# Mutating a minibinder against an acyl-CoA thioester hydrolase

The target is an acyl-CoA thioester hydrolase from Saliniramus.

Target sequence: MNMFGMDDWQALIADERVLVTRDILRYNDMDDNGHLNNSVFTVLCESGRVDYFRKRVTPHLPGNTFFVIARIAIDFKAEAFYPGEALTATWLEHLGRSSLRVRQKIMSADKLVAEAEGVCVVMDQTTRKPFPIPDATRAALEPLLREG

Starting binder: MRIFIPVVQLLQAMFKEGYKNKEEFLKAKEEIEEFYEEFVEEELEDGYINEEEAQQMLDAFEAYVEKKLAKFN

Predicted starting complex, target first:
């Protein structure tokens, strides 16, 4: 049994390597059963990833690059409800050749509602090919790596 | 419940939005396929995806190509 509670959350977000993104849950996000539609969790994950990359990653990359998501896996842990907010913790787990692996946990109403893993690829805007992460960029990002 | 989502965004970024003709598209597809398969192999070797997930990504490539080819007929 995995009991992730508020103490675990507070410990997680106290880590400087972890970024928290806040999103307001909307009535139109509800499914026919009165629970947050599962597809909305992909939007929350994207919100957190974009926030993380803009603040922590993009400043270390050349301006002619951009990110695309190559895969995402989401584990739904609990229901979420309108009204409310979602707090998404995002951190960097690993650097590949041209990819970044991110992990996320989403809290709503003091409960863990989802966990995610995503792989993003850095792309060269001109060539439209994956862009290998430069050594200087890798060195700048390594202090942000967190396992678990 | 776990959902694995093989995303088309990488493929959309690697392919142009339009090609002059079918021959130009197929030439681009050959070059892109080589790089895409190498990427999937690296992810599998590094343990970030399992074999089922790797196959799903390869299947997504084929489905994407089939969809684009239909535009030339």
């Amino acid at each position: 049994m995995n009991m992730f509670g508020m103490d675990d959350w507070q410990a997680l977000i106290a880590d400087e390597r972890v970024l928290v993104t806040r999103d307001i849950l909307r009535y139109n996000d509800m499914d026919d059963n009165g629970h947050l539609n599962n597809s909305v969790f992909t939007v929350l994950c994207e919100s957190g990833r974009v926030d993380y990359f803009r603040k922590r990653v993009t400043p270390h990359l050349p301006g002619n690059t951009f990110f695309v998501i190559a895969r995402i896996a989401i584990d739904f842990k609990a229901e979420a409800f309108y009204p409310g907010e979602a707090l998404t913790a995002t951190w960097l787990e690993h650097l590949g050749r041209s990819s970044l692996r991110v992990r996320q946990k989403i809290m709503s109403a003091d409960k863990l509602v989802a966990e995610a893993e995503g792989v993003c690829v850095v792309m060269d805007q001109t060539t439209r090919k994956p862009f290998p992460i430069p050594d200087a960029t890798r060195a700048a990002l390594e202090p942000l790596l967190r396992e678990g | 419940m776990r959902i694995f989502i093989p995303v088309v965004q990488l493929l959309q970024a690697m392919f142009k939005e339009g090609y002059k003709n079918k021959e130009e598209f197929l030439k681009a597809k050959e070059e892109i396929e080589e790089f895409y398969e190498e990427f999937v192999e690296e992810e599998l070797e590094d343990g970030y995806i399992n074999e089922e997930e790797a196959q799903q990504m390869l299947d997504a490539f084929e489905a994407y190509v089939e969809k684009k080819l239909a535009k030339f007929n």

Every structure and outcome here comes from computation rather than measurement.

Mutant 1. Binder V7 sits in a loop against the target's I69 and A70. How should V7S bind relative to the starting design, our first reference? Prediction: likely better. Serine keeps both contacts and hydrogen bonds to the backbone of I69, while its own backbone bonds to A70. Satisfying these polar groups probably outweighs the contacts lost elsewhere, with target R71 and R97. This mutant becomes the reference.

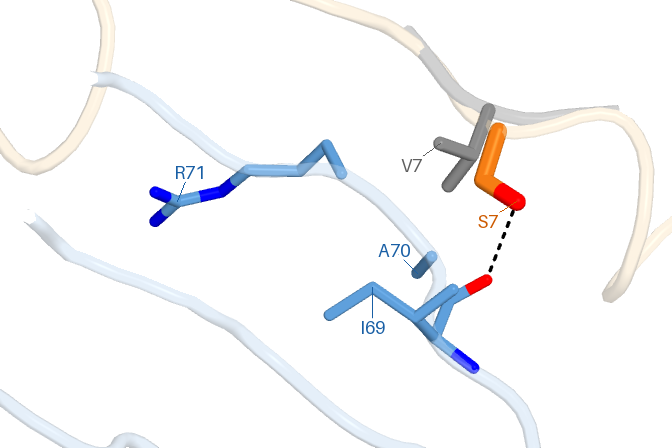
V7S beside target I69, A70 and R71, with the old side chain gray, the new one orange and target residues blue. Each close-up shows one of several predicted models, with close polar atoms joined by dashes; the text follows the consensus of the predictions, so the two can differ.

Mutant 2. Binder I49, another loop residue, only grazes target R71. Does I49M give the target a stronger partner? Prediction: yes, a stronger one. Methionine settles against R71, and the backbone of binder Y48 regains a hydrogen bond to that arginine. A longer, flexible side chain probably reaches it more easily. I49M joins the reference.

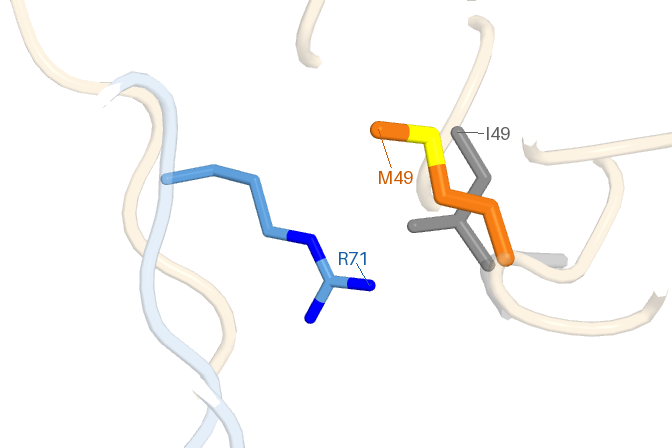
I49M beside target R71.

Mutant 3. R2, on the binder's strand, forms salt bridges with target D75 and E117, though it also lies near the positive R71. Should we expect R2N to boost binding? Prediction: no, expect a steep decline. Asparagine merely brushes I74 and D75. Short and neutral, it cannot replace the salt bridges, which seem to matter much more than any repulsion from R71.

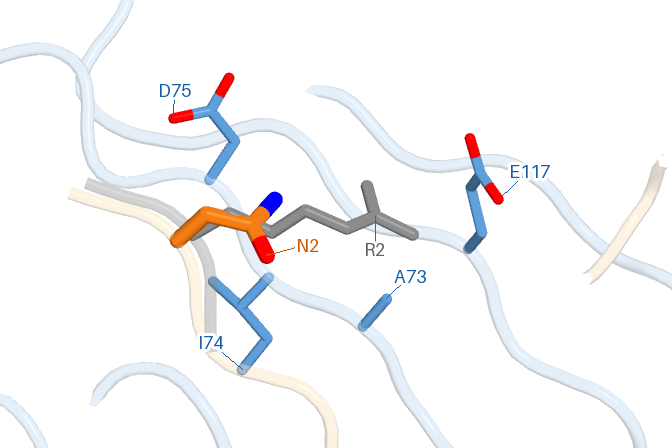
R2N with target A73, I74, D75 and E117.

Mutant 4. L10, in the binder's first helix, rests on target V68, A70 and V121. Does L10F gain or lose affinity? Prediction: neither, affinity is about unchanged. Phenylalanine meets the same residues, so this nonpolar patch appears to accept a ring without rewarding it. The reference keeps leucine.

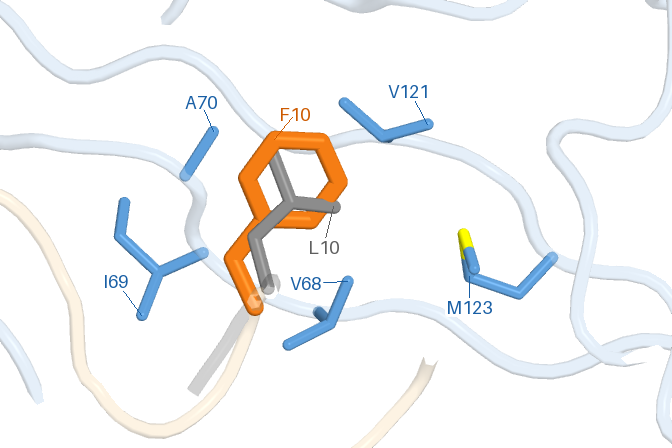
L10F with target V68, I69, A70, V121 and M123.

Mutant 5. On the binder's strand, M1 and I5 lie against target F76 and I72, respectively, and pair with their backbones. Y64, in the third helix, has no lasting target contact. How should M1G, I5L and Y64F together compare with the reference? Prediction: likely comparable. Glycine gives up the side-chain contact with F76, leucine stands in for isoleucine, and F64 stays off the target. Both backbone pairings survive, which may explain the tolerance. None is kept.

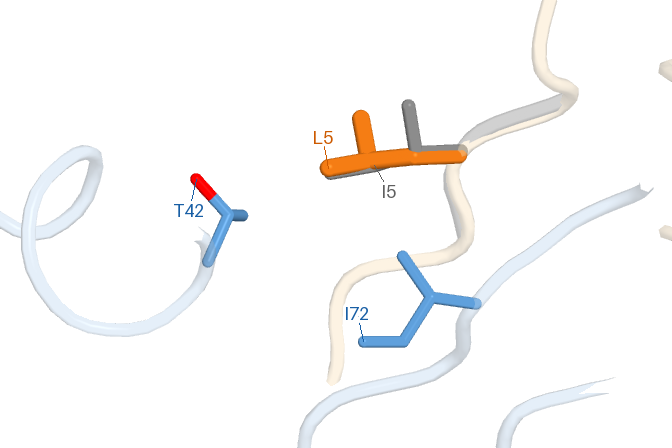
I5L with target T42 and I72.

Mutant 6. Binder Y48 lays its ring against target H94 and R101, while its backbone bonds to R71. Does Y48D make a stronger partner? Prediction: no, a weaker one. Aspartate gains a salt bridge with R101 but leaves H94, and binder R2 loses its bridge to target E117. The new charge pair apparently cannot make up for a broad aromatic surface.

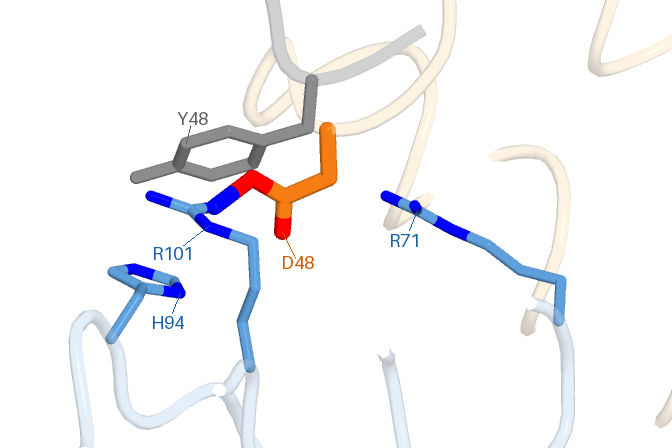
Y48D with target R71, H94 and R101.

Mutant 7. A13, in the binder's first helix, touches target F66 and V68, and its backbone bonds to R128. Should A13Q boost binding? Prediction: no, expect little change. Glutamine preserves all this and adds a hydrogen bond to R128, perhaps worth little when water competes for the same groups. Alanine stays.

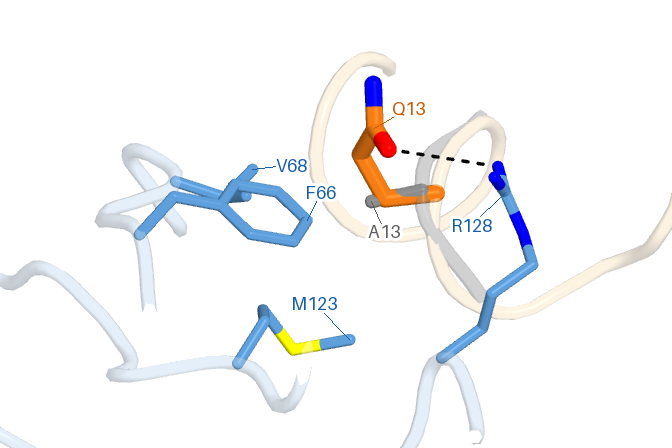
A13Q with target F66, V68, M123 and R128.

Mutant 8. Binder R2 bridges to target D75 and E117, F4 leans on target R71, and the backbone of Q12 bonds to target R128. Does combining R2F, F4E and Q12H gain or lose affinity? Prediction: it loses a great deal. F2 contacts A73 and I74 but cannot form salt bridges, E4 leaves R71, and H12 hardly reaches R128. Losing the arginine fits the result for R2N, though any of these mutations could contribute.

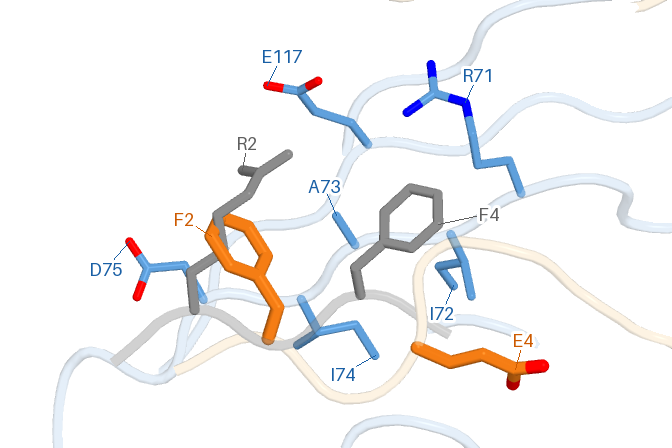
R2F and F4E with target R71, I72, A73, I74, D75 and E117.

Mutant 9. Binder M1 touches target F76, L10 covers the patch around target V68, and Y48 lies on target H94 and R101. How should M1G, L10F and Y48F together compare with the reference? Prediction: likely comparable. G1 still pairs with the backbone of F76, and both phenylalanines keep their predecessors' contacts, suggesting that the hydroxyl at 48 is dispensable. The reference stands.

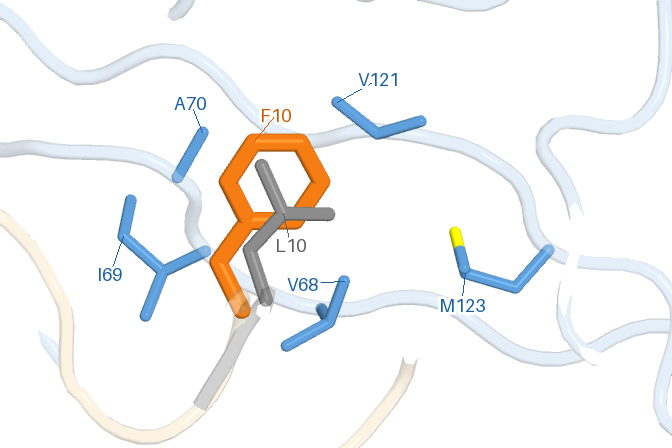
L10F among target V68, I69, A70, V121 and M123.

Mutant 10. In the binder's second helix, F39 sits on target A70 and V119, and E43 forms a salt bridge with target R71. Do F39Y and E43Q, along with M1G beside target F76, make a stronger partner? Prediction: no, a far weaker one. Y39 keeps the ring's contacts, but Q43 loses the bridge. Since M1G was tolerated in earlier combinations, the likelier causes are the missing charge, a hydroxyl in nonpolar surroundings, or both.

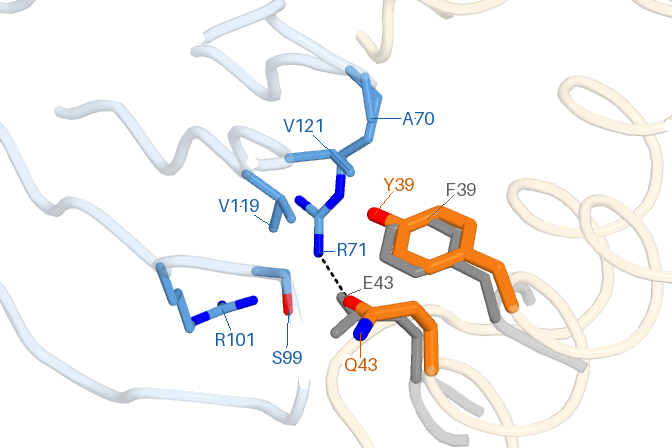
F39Y and E43Q with target A70, R71, S99, R101, V119 and V121.

Mutant 11. F4, on the binder's strand, rests against target R71. Should we expect F4W to boost binding? Prediction: no, expect a sharp decline. Tryptophan touches both R71 and A73, but binder M57 loses R71 and several helix contacts shift. The bulkier ring may disturb how the binder sits, although the contacts do not clearly explain so large a drop.

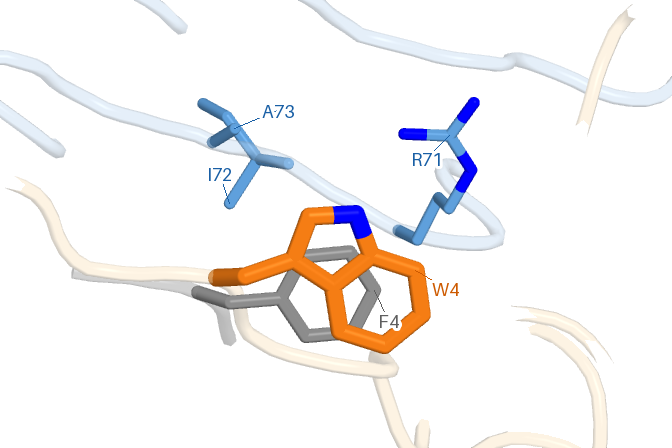
F4W with target R71, I72 and A73.

Mutant 12. E38 and D46, in the binder's second helix, make no lasting target contact, while Y48 lies on target H94 and R101. Does combining E38D, D46N and Y48F gain or lose affinity? Prediction: it gains affinity. D38 stays off the target, N46 skims H94, and F48 keeps the tyrosine's contacts. These small differences do not explain the gain, and no single mutation can take the credit. All three enter the reference.

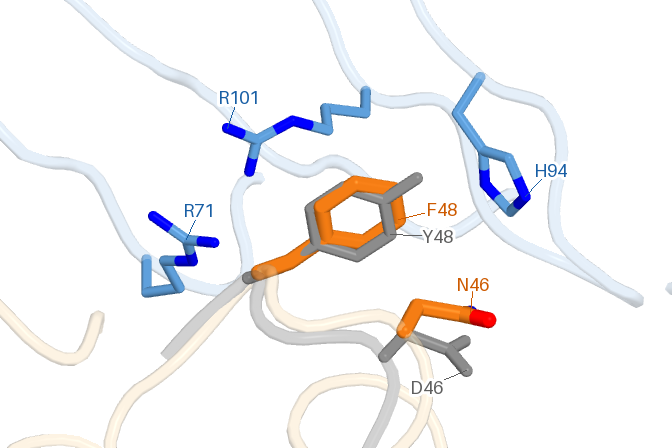
Y48F and D46N with target R71, H94 and R101.

Mutant 13. Binder M1 meets target F76 through both side chain and backbone. How should M1G alone compare with the new reference? Prediction: likely comparable. The backbone hydrogen bond persists, so the methionine side chain seems to add little at this end of the strand. The mutation is not adopted.

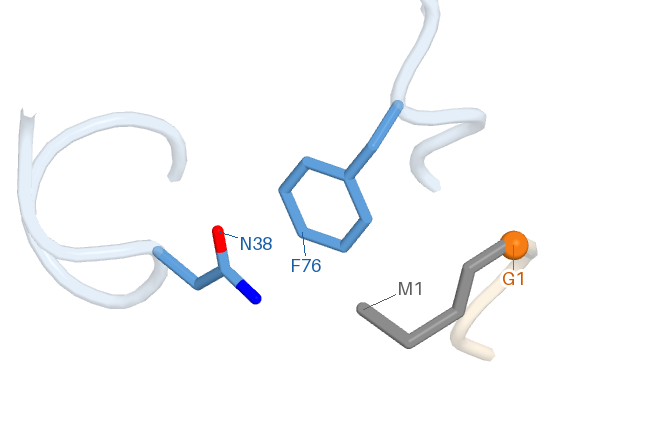
M1G with target N38 and F76.

Mutant 14. K16, in a binder loop, has no stable contact with the target. Does K16R make a stronger partner? Prediction: no, a roughly equivalent one. Arginine only grazes target R128, and a glancing encounter between like charges presumably offers nothing. Lysine stays.

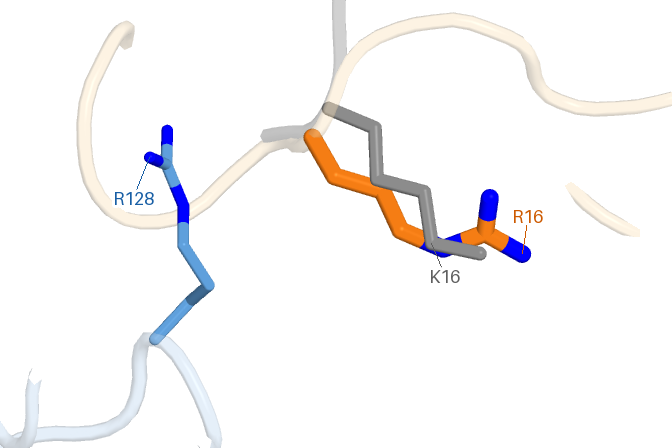
K16R near target R128.

Mutant 15. Q9, in the binder's first helix, lies against target I69, while M1 touches target F76 and K16 makes no firm contact. Should M1G, Q9E and K16R together boost binding? Prediction: no, expect little change. E9 still touches I69, G1 keeps its backbone bond, and R16 finds no steady partner. The reference remains as it was.

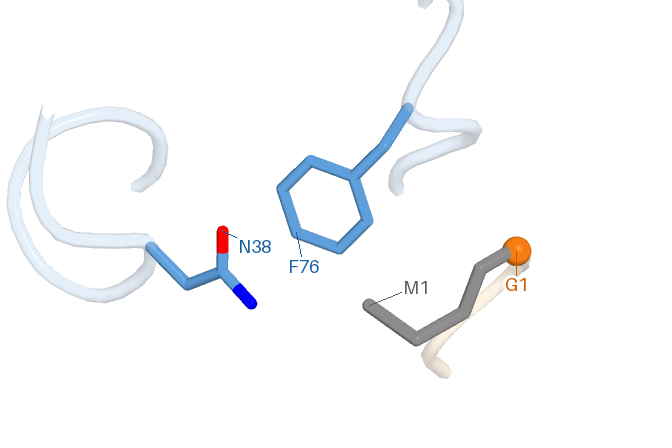
M1G near target N38 and F76.

Mutant 16. Does Q9E alone, where the binder's glutamine touches target I69, gain or lose affinity? Prediction: neither, affinity is about the same. Glutamate has a similar shape and makes the same contact, and its charge forms no salt bridge, which probably explains the indifference. Glutamine stays.

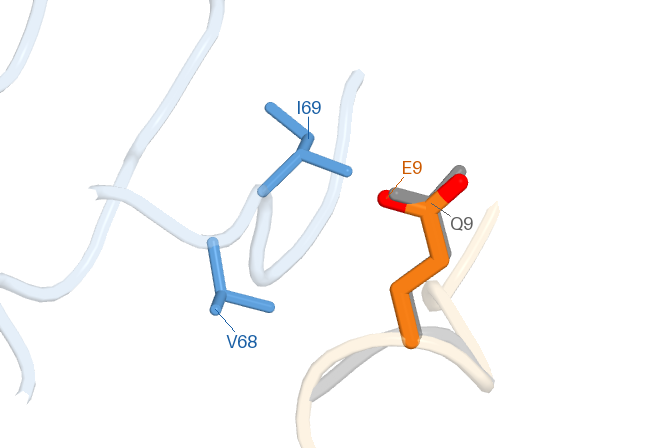
Q9E with target V68 and I69.

Mutant 17. Binder F39 covers target A70 and V119. How should F39L compare with the reference? Prediction: likely comparable. Leucine makes only light contact with A70, S99 and V121, while binder E43 gains a salt bridge to target R101 that may compensate. The ring appears replaceable by a smaller nonpolar group, but the reference keeps it.

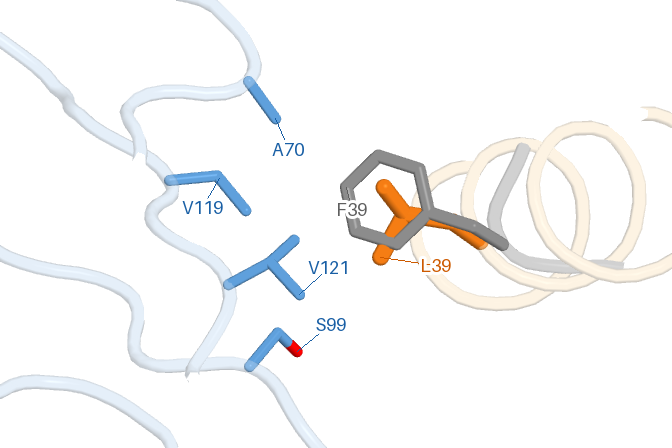
F39L with target A70, S99, V119 and V121.

Mutant 18. Binder M1 and Q9 touch target F76 and I69, respectively, while K67, in the third helix, has no regular target contact. Do M1G, Q9E and K67R make a stronger partner? Prediction: no, a roughly equivalent one. G1 and E9 behave as before, and R67 also stays clear of the interface, so little that matters seems to change. None is carried forward.

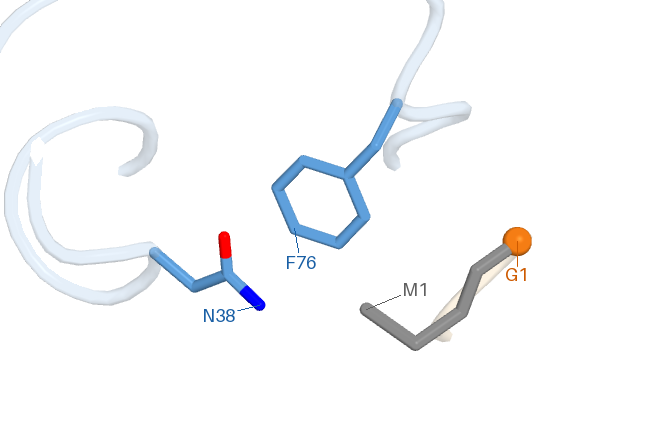
M1G alongside target N38 and F76.

The best design is mutant 12, carrying V7S, E38D, D46N, Y48F and I49M. It is predicted to bind far better than the starting design, and its interface is modelled with confidence.

Final binder: MRIFIPSVQLLQAMFKEGYKNKEEFLKAKEEIEEFYEDFVEEELENGFMNEEEAQQMLDAFEAYVEKKLAKFN

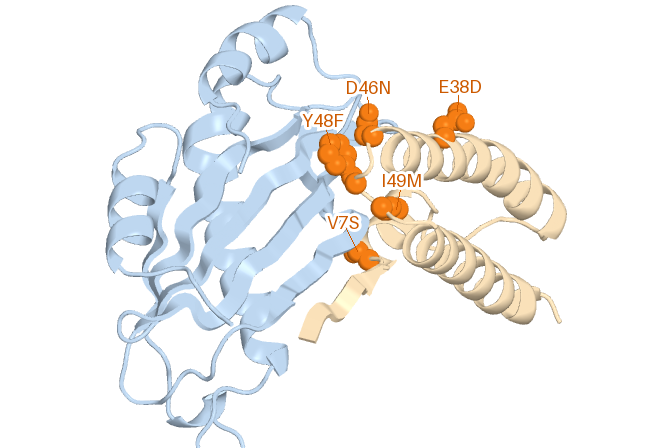
The final complex, with the target pale blue, the binder pale orange and side chains that differ from the start as orange spheres.

So what does this target want? The predictions favor a binder strand whose positions 1, 3 and 5 pair with the backbone of target F76, I74 and I72, followed by a serine at 7 that extends the hydrogen bonding to I69 and A70. They favor arginine at 2, facing target D75 and E117. Around target R71, they favor phenylalanine at 4, methionine at 49 and probably glutamate at 43. Binder position 48 suits an aromatic ring against target H94 and R101, while 10 and 39 accept either leucine or phenylalanine on the target's nonpolar patch around A70.

The modelled interface is forgiving of the substitutions tried at binder positions 1, 9, 13 and 16. The changes it argues against are removing the charge at 2, enlarging 4 to tryptophan, trading the ring at 48 for aspartate, and combining F39Y with E43Q.